The site considered here, on the DNA endonuclease from Bacillaceae, poses a mixed chemical problem. Its centre is greasy and partly aromatic, built from side chains on several helices and a strand, and such a surface rewards a binder that covers it closely and keeps water out. Around that centre lie lysines, an asparagine and a glutamate, as well as backbone groups able to form hydrogen bonds. A binder therefore had to bury oily side chains in the middle while placing polar or charged ones correctly at the rim.

The target sequence, which may be one domain of the full enzyme, was: MFANLNEVQTNVLIASIIGDGELTKLYKGSRRKNSSYREHYGKNQKAYREWKADLMGGLFYITAQSQTLRSGSNPLFTQLLKLFYVENGAKTIPKSMLDYCKLNYFLAVLYMDDGTLSITHRVNHINKKIYLTPQIYLYLQNYTSEDLTLLKNHIKNTFEIHLHLASRKDGNGLILRTTSVKQTFLFLNKIENITKTCPSMYYKTNWFYRLKQEKVK

The binder was a 63-residue minibinder, and its starting sequence was: MSDYDFDLPTEEEAQTEEEQEAVLRRYLDLVRRAQEAGDAVSPAAWDRLTSSMQSFIDWLARQ

Modelled complex:
Amino acid sequence: MFANLNEVQTNVLIASIIGDGELTKLYKGSRRKNSSYREHYGKNQKAYREWKADLMGGLFYITAQSQTLRSGSNPLFTQLLKLFYVENGAKTIPKSMLDYCKLNYFLAVLYMDDGTLSITHRVNHINKKIYLTPQIYLYLQNYTSEDLTLLKNHIKNTFEIHLHLASRKDGNGLILRTTSVKQTFLFLNKIENITKTCPSMYYKTNWFYRLKQEKVK
Amino acid sequence: MSDYDFDLPTEEEAQTEEEQEAVLRRYLDLVRRAQEAGDAVSPAAWDRLTSSMQSFIDWLARQ
Repeated sequence: MFANLNEVQTNVLIASIIGDGELTKLYKGSRRKNSSYREHYGKNQKAYREWKADLMGGLFYITAQSQTLRSGSNPLFTQLLKLFYVENGAKTIPKSMLDYCKLNYFLAVLYMDDGTLSITHRVNHINKKIYLTPQIYLYLQNYTSEDLTLLKNHIKNTFEIHLHLASRKDGNGLILRTTSVKQTFLFLNKIENITKTCPSMYYKTNWFYRLKQEKVK
Repeated sequence: MSDYDFDLPTEEEAQTEEEQEAVLRRYLDLVRRAQEAGDAVSPAAWDRLTSSMQSFIDWLARQ
């Protein structure tokens, strides 16, 4: 399936489809023979999409006017459409695709697409001390608990990172998050060397800067 | 004026999973105390803290 992609490109592509990417549907009467890739981005995130395009070796290009990272029509995306999308059009996480995802590039792209480092202040109600609590969140709100369990288990088995599946308080879907300080820093450690190569996104893994800038209220 | 003297943890204090978590929480408490101390913490003192913490995280990743 990925014969024309190297391993980095395969990991980046699968992470991107799970994250911010979408595959165009083929409609009856369409002049295009195959599906294509689309990934919309906010005005401040063009550099990140240029970084993806550079990694993908000409498979992707940017249409800046529409703020979209995209591909042309390609049989690869027609195959991926059938794997990632069910008949009603919902996106899923196929286990067969996760089996390709063994590089830290997978975690890095997933985190840069949908992740955040949250640093909260917690009060110990007994001793009244305030302490910092860093956590990783992956906002994967459109997936089922079954799909996110597959992803969680893959990340544990492949990267030795333990994530917890939880619901958002506002009812807007499911998340994966770390539950210990150790797992937060191990996650960041896995991917920091990759995020460094994308300077506009390095802030998301630079824990020292984030902790140093965090003010106690 | 004396620089901040951090009581930096060692890897010998982190042999179990529970101890590893506790050491990381000690590092976070040191960061917080350094923020509260403000200008009393020199750039060199900050570098010693962050280098120690990063070395510990690198060690954890090898365990």

Two binder helices met the target. On the first, L24, L28 and V31 covered a greasy strip formed by the target's V181, F185, P134 and L211. E17 formed a salt bridge with target K182, Q20 hydrogen-bonded to the same lysine, and E21, R32 and Q35 reached target backbone. On the second helix, W46, T50, M53, Q54 and I57 faced target F208, W207 and F185, with D58 and L60 towards the far end. The structures and the binding results described below all came from computation; none was measured in a laboratory.

The first mutant carried L28W, and its predicted binding was reduced. L28 sat in the middle of helix 1, where it packed against target P134, V181, F185 and L211. The model gave no reliable placement for the tryptophan, so its new contacts are unknown. A likely reason is size: a leucine already enclosed by four target residues may leave little room for a much larger ring system. The parent sequence stayed as it was.

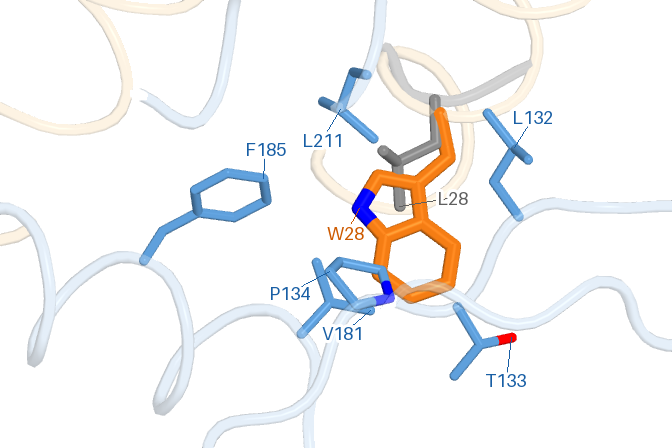
L28W, with the old side chain in gray, the new one in orange and target residues including P134, V181, F185 and L211 in blue. Here and below, any dashes link polar atoms that lie close in one sampled model; a bond that most other predictions lack is treated as absent in the text.

The next mutant, L60A, was predicted to bind more weakly than the parent sequence. L60 lay near the end of helix 2 and rested against target K182, whose long side chain has a greasy stretch below its charge. Alanine offers much less surface for that stretch, which may account for the loss, although the mutant's own pose was too uncertain to show it. The mutation was not kept.

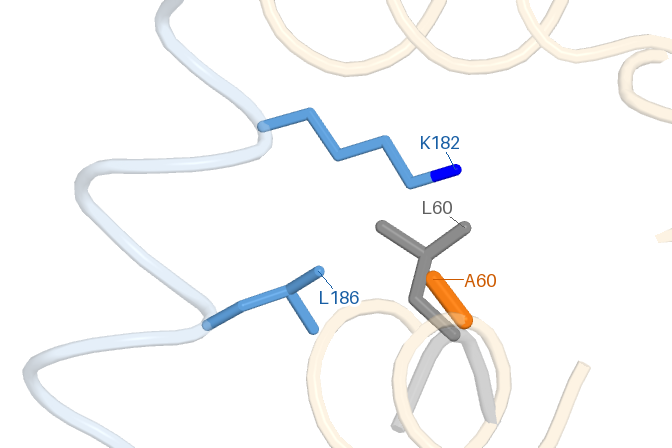
L60A at the end of helix 2, drawn with target K182 and L186.

With L24V, the predicted effect was again negative. L24, one turn before L28 on helix 1, packed against target V181, K182 and F185. Valine is also greasy but shorter, so it probably filled this space less completely. No dependable pose was available to confirm which contacts were lost. L24 was retained.

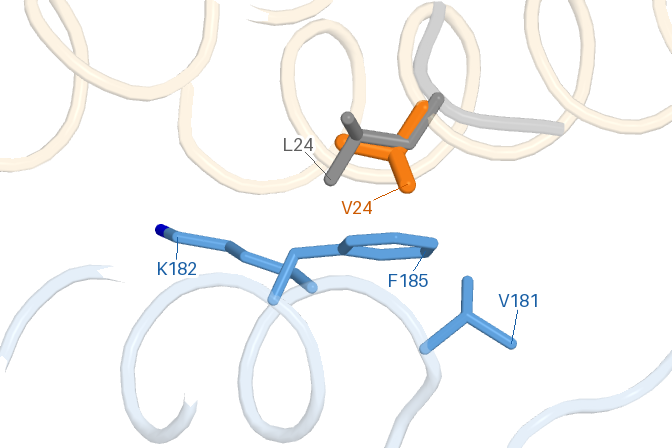
L24V on helix 1, drawn with target V181, K182 and F185.

A61K followed, and predicted affinity fell. A61 was near the end of helix 2, at the margin of the interface, where it made only slight contact with target L186 and N189. Lysine brought both length and a positive charge to a spot previously occupied by a very small side chain, and the added bulk was perhaps hard to accommodate. The modelled position of the lysine was not trustworthy, so this remains an inference. The parent sequence kept its alanine.

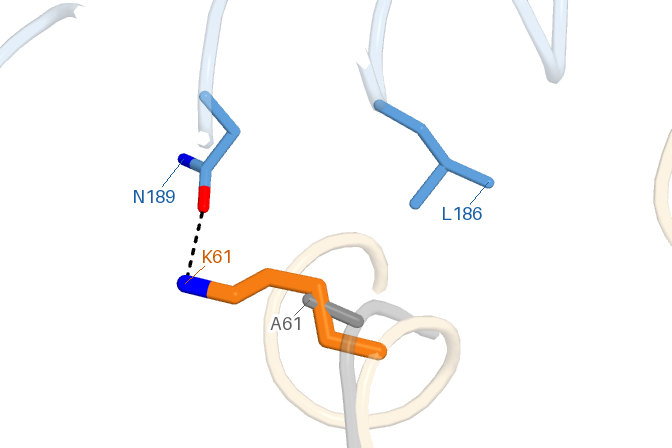
A61K, drawn with target L186 and N189.

Replacing a charged residue with its neutral counterpart, E21Q was predicted to bind more weakly. On helix 1, the side chain of E21 hydrogen-bonded to the backbone of target V181 and K182 and also packed on S180 and V181. Glutamine is nearly the same size and can still form hydrogen bonds, but it lacks the negative charge, which may have been favourable so close to a lysine. The model did not resolve the new contacts with confidence. E21 remained in the parent sequence.

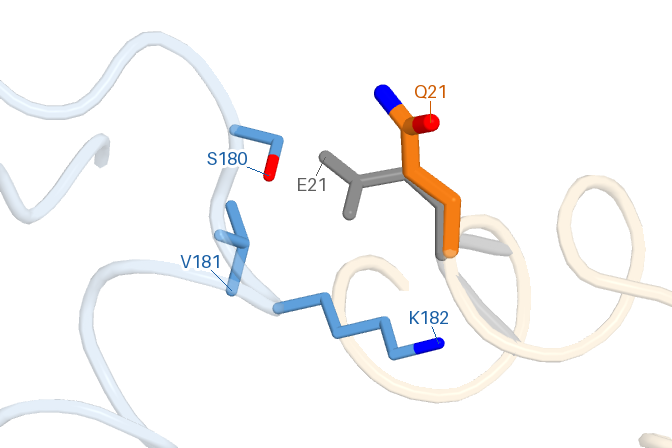
E21Q, drawn with target S180, V181 and K182.

The D58Y mutant also had reduced predicted binding. D58, on the outer part of helix 2, formed a hydrogen bond with target N189. Tyrosine carries a hydroxyl group, but on a large aromatic ring, and that size may have been incompatible with the small polar contact made before. How the ring would sit was left unsettled by the model. The aspartate was kept.

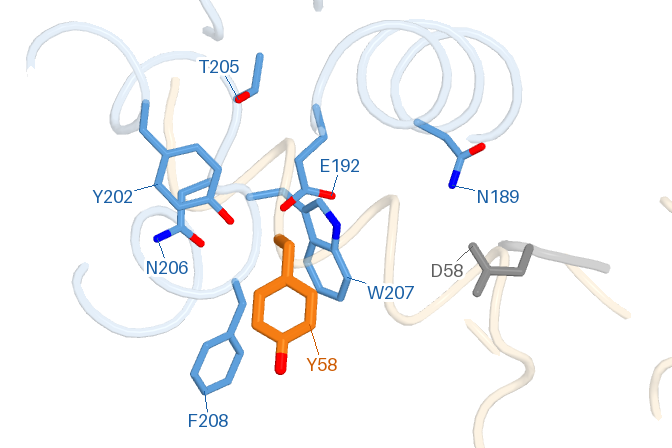
D58Y, drawn with target residues including N189, E192, W207 and F208.

I57L was a subtler mutation, yet predicted affinity fell here too. I57 packed on target F185, N189 and W207 from the middle of the second helix's contact surface. Isoleucine and leucine have the same number of atoms and similar greasiness, differing only in where the side chain branches. A poorer fit in shape is possible, but without a confident pose the contacts do not explain the result. I57 was carried on unchanged.

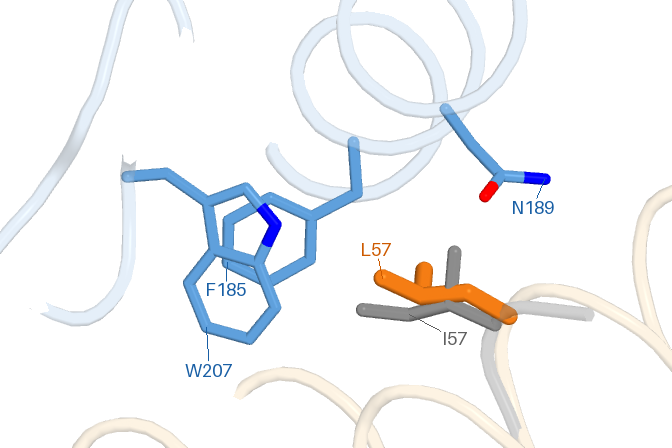
I57L, drawn with target F185, N189 and W207.

Position 61 changed again in A61V, and the predicted effect was negative. The alanine's light touch on target L186 and N189 was exchanged for a greasy, branched side chain of moderate size. Since A61K had also been unfavourable, and valine carries no charge, bulk is the simplest explanation common to both, though neither mutant had a well-defined pose. Alanine stayed in place.

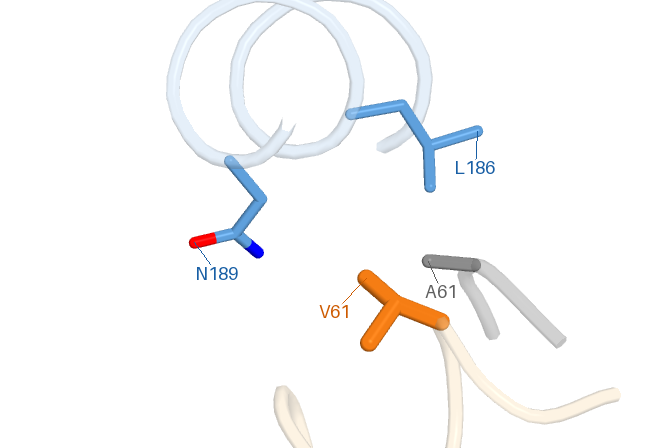
A61V, drawn with target L186 and N189.

E21M returned to the glutamate on helix 1, and this mutant was predicted to bind more weakly. Methionine could in principle still have packed on target S180 and V181, but it could not replace the side-chain hydrogen bonds to the backbone of V181 and K182, nor the negative charge. Together with E21Q, this suggests that the charge itself mattered at this position. Here too the new contacts could not be modelled reliably, and the parent sequence was left unaltered.

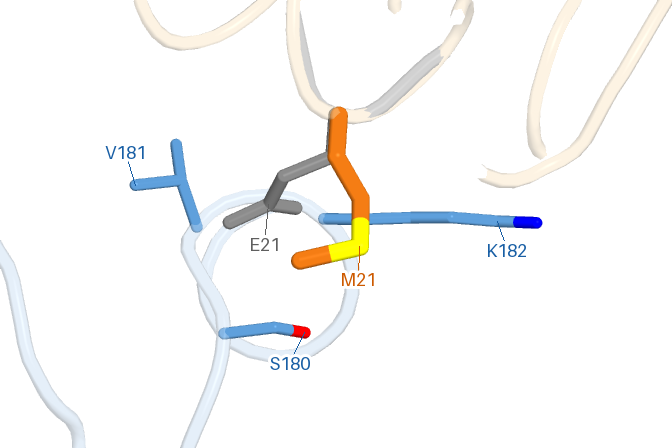
E21M, drawn with target S180, V181 and K182.

In the A61S mutant, predicted binding was essentially unchanged. Serine is only slightly larger than alanine, and it kept the same faint contact with target L186 and N189. Nearby, the hydrogen bond to target N189 passed from binder D58 to binder Q54, so one polar contact appeared to stand in for another. Compared with the lysine and valine mutants, this result fits the idea that position 61 tolerated small side chains. As there was no gain, A61 was retained.

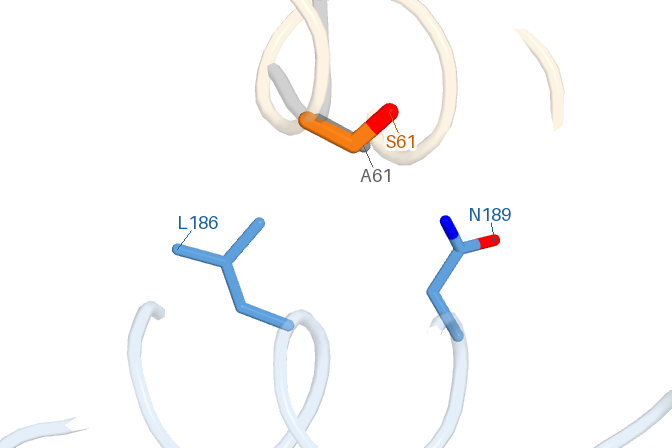
A61S, drawn with target L186 and N189.

M53F was predicted to bind far more tightly. M53 lay at the centre of helix 2, against target F185 and W207, and the phenylalanine touched the same two residues. The list of contacts therefore does not account for so large a gain. An aromatic ring may simply suit these two aromatic neighbours better than a flexible methionine chain does. The mutation was accepted, and the parent sequence now carried F53.

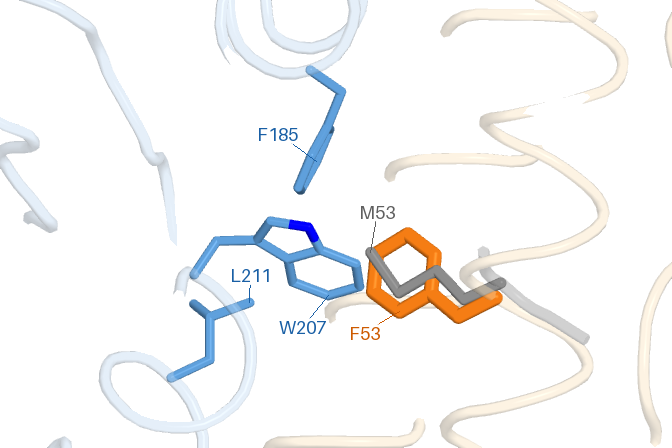
M53F, drawn with target F185, W207 and L211.

On this new background, T50H improved predicted binding further, by a plain margin. Position 50 sat one turn before F53 and faced target F208. Threonine had already packed there, and histidine did so with a larger, aromatic side chain. Binder residues L49 and F53 also came to pack on F208, so the ring was covered by more of helix 2. That broader coverage probably contributed to the gain. H50 joined F53 in the parent sequence.

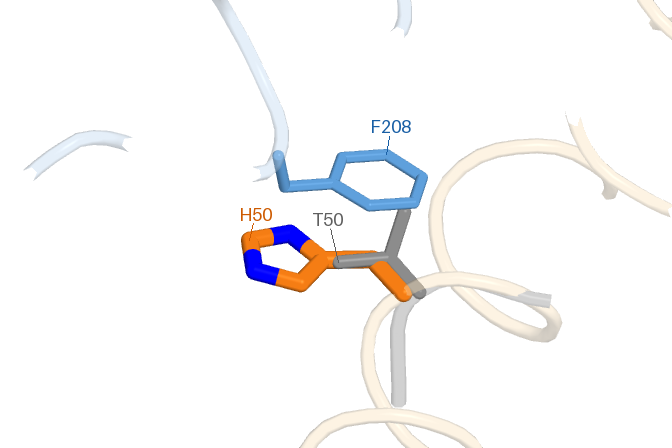
T50H, drawn with target F208.

The same position was altered again in H50W, and predicted affinity fell sharply. The tryptophan made more contacts of its own than the histidine had, packing on target W207, F208 and K212. However, binder L49 lost its packing on F208. An aromatic ring was evidently not sufficient in itself here; the greater bulk of tryptophan may have disturbed its neighbours. H50 was kept.

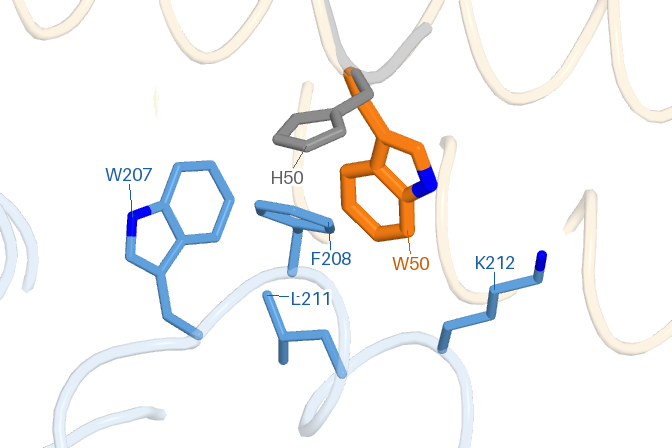
H50W, drawn with target W207, F208, L211 and K212.

L49Q was likewise predicted to bind much more weakly. In the parent sequence, L49 packed on target F208 beside H50. Glutamine is of similar length but polar, and placing it against a greasy aromatic ring probably cost favourable burial. The mutant had no trustworthy pose, so the fate of that contact could not be followed. The leucine stayed.

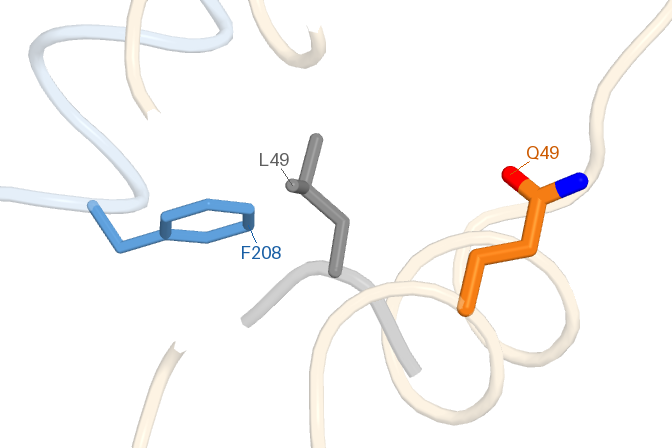
L49Q, drawn with target F208.

For R25H, predicted binding was about the same. R25 was on helix 1, at the edge of the contact surface, and in the current parent sequence it only grazed target V181. The histidine did likewise. With so little contact before or after, the indifferent result is unsurprising. The arginine was retained.

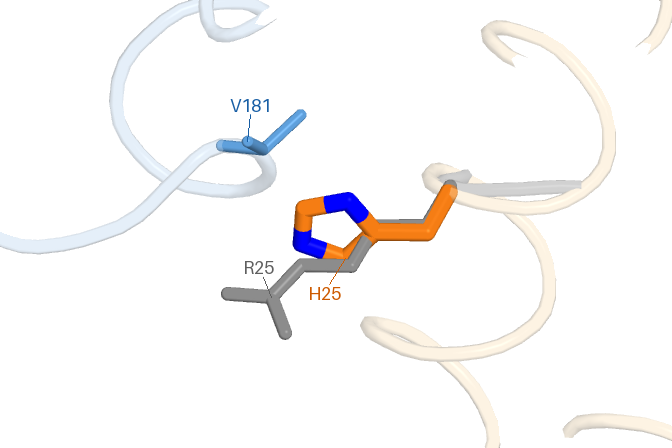
R25H, drawn with target V181.

V31F gave a large predicted loss of binding. V31 packed on target L211 from helix 1, whereas the phenylalanine moved its contacts to target W207 and F208. Binder L28 gained packing on F185, but L24 lost its own contact there, L49 no longer packed on F208, and Q35 lost a hydrogen bond to the backbone of K212. The larger ring probably displaced an arrangement that had worked well together. V31 was kept.

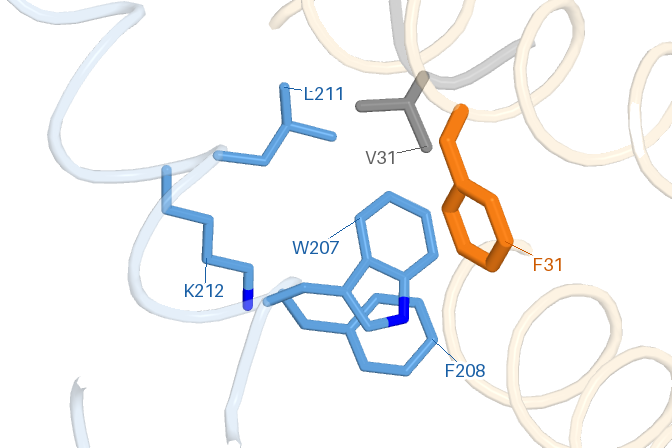
V31F, drawn with target W207, F208, L211 and K212.

Q54I left predicted affinity roughly where it was. In the parent sequence, Q54 on helix 2 made only light contact with target N189, E192 and W207, while the isoleucine packed more firmly on W207. Elsewhere, binder R32 lost its packing on target I130, and Q35 lost a hydrogen bond to the backbone of L211. The greasy gain may have been offset by these losses. Q54 remained.

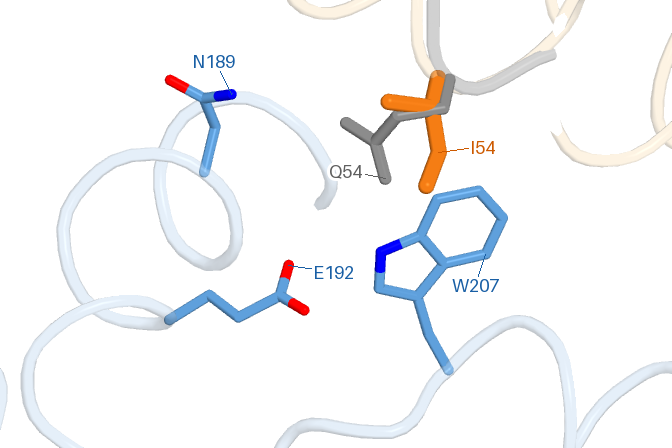
Q54I, drawn with target N189, E192 and W207.

In D58Q, predicted binding was also unchanged within the resolution of the comparison. The aspartate's hydrogen bond to target N189 gave way to a slight touch by the glutamine. That bond therefore seemed to add little to the prediction, and a polar side chain without a charge was tolerated where the bulky tyrosine had not been. The parent sequence kept D58.

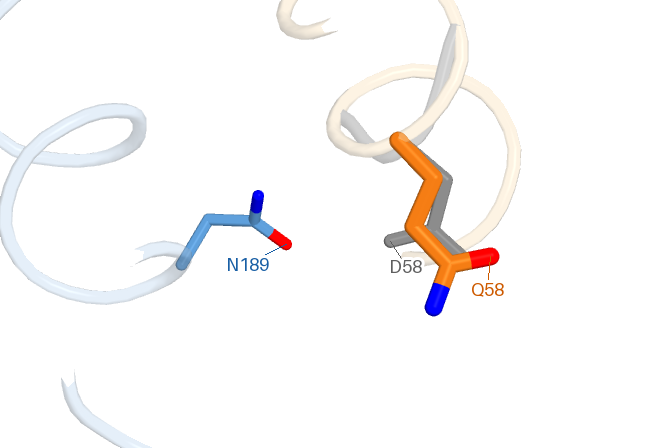
D58Q, drawn with target N189.

The best design overall was thus the starting sequence with two mutations, M53F and T50H, and it was predicted to bind far more tightly than the start. Its sequence was: MSDYDFDLPTEEEAQTEEEQEAVLRRYLDLVRRAQEAGDAVSPAAWDRLHSSFQSFIDWLARQ

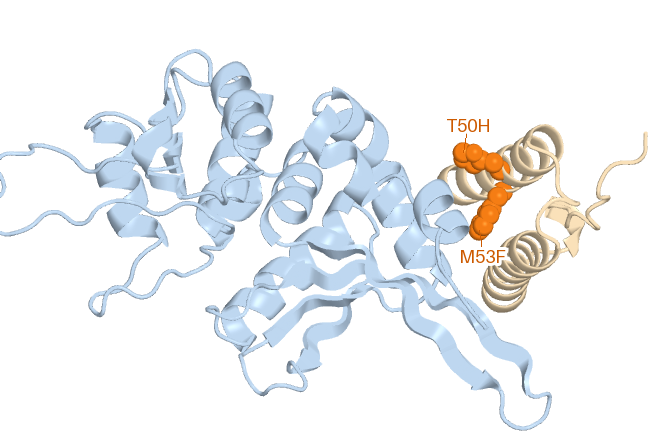
The whole final complex, with the target in pale blue, the binder in pale orange and the side chains changed from the start, F53 and H50, as orange spheres.

Taken together, the predictions favor a binder that lays a close-fitting greasy surface over the centre of this site. On helix 1, that means leucine at 24 and 28 and valine at 31, against target V181, F185, P134 and L211; a shorter side chain at 24, or larger aromatic ones at 28 and 31, were unfavourable. On helix 2, phenylalanine at 53 was the most valuable change seen, facing target F185, W207 and F208. Leucine at 49 and histidine at 50 completed the cover over F208, where a polar residue at 49 or a tryptophan at 50 was strongly disfavoured. The benefit of H50 was seen only with F53 already present, so its value alone is unknown. Isoleucine at 57 and leucine at 60 were also preferred over the single alternative modelled at each.

At the rim, the predictions favor a glutamate at 21, which joins hydrogen bonding to a negative charge near target K182. Position 61 appears to need a small side chain, and position 58 a polar one of modest size, while 25 and 54 were tolerant of the one change made at each. E17, Q20, R32, Q35 and W46 made contacts that look useful, with K182, target backbone, F208 and K212 among their partners, but they were never varied, so their importance is only inferred. The main thing to avoid is bulk added where the fit is already close: extra contacts for one side chain did not help when its neighbours lost theirs.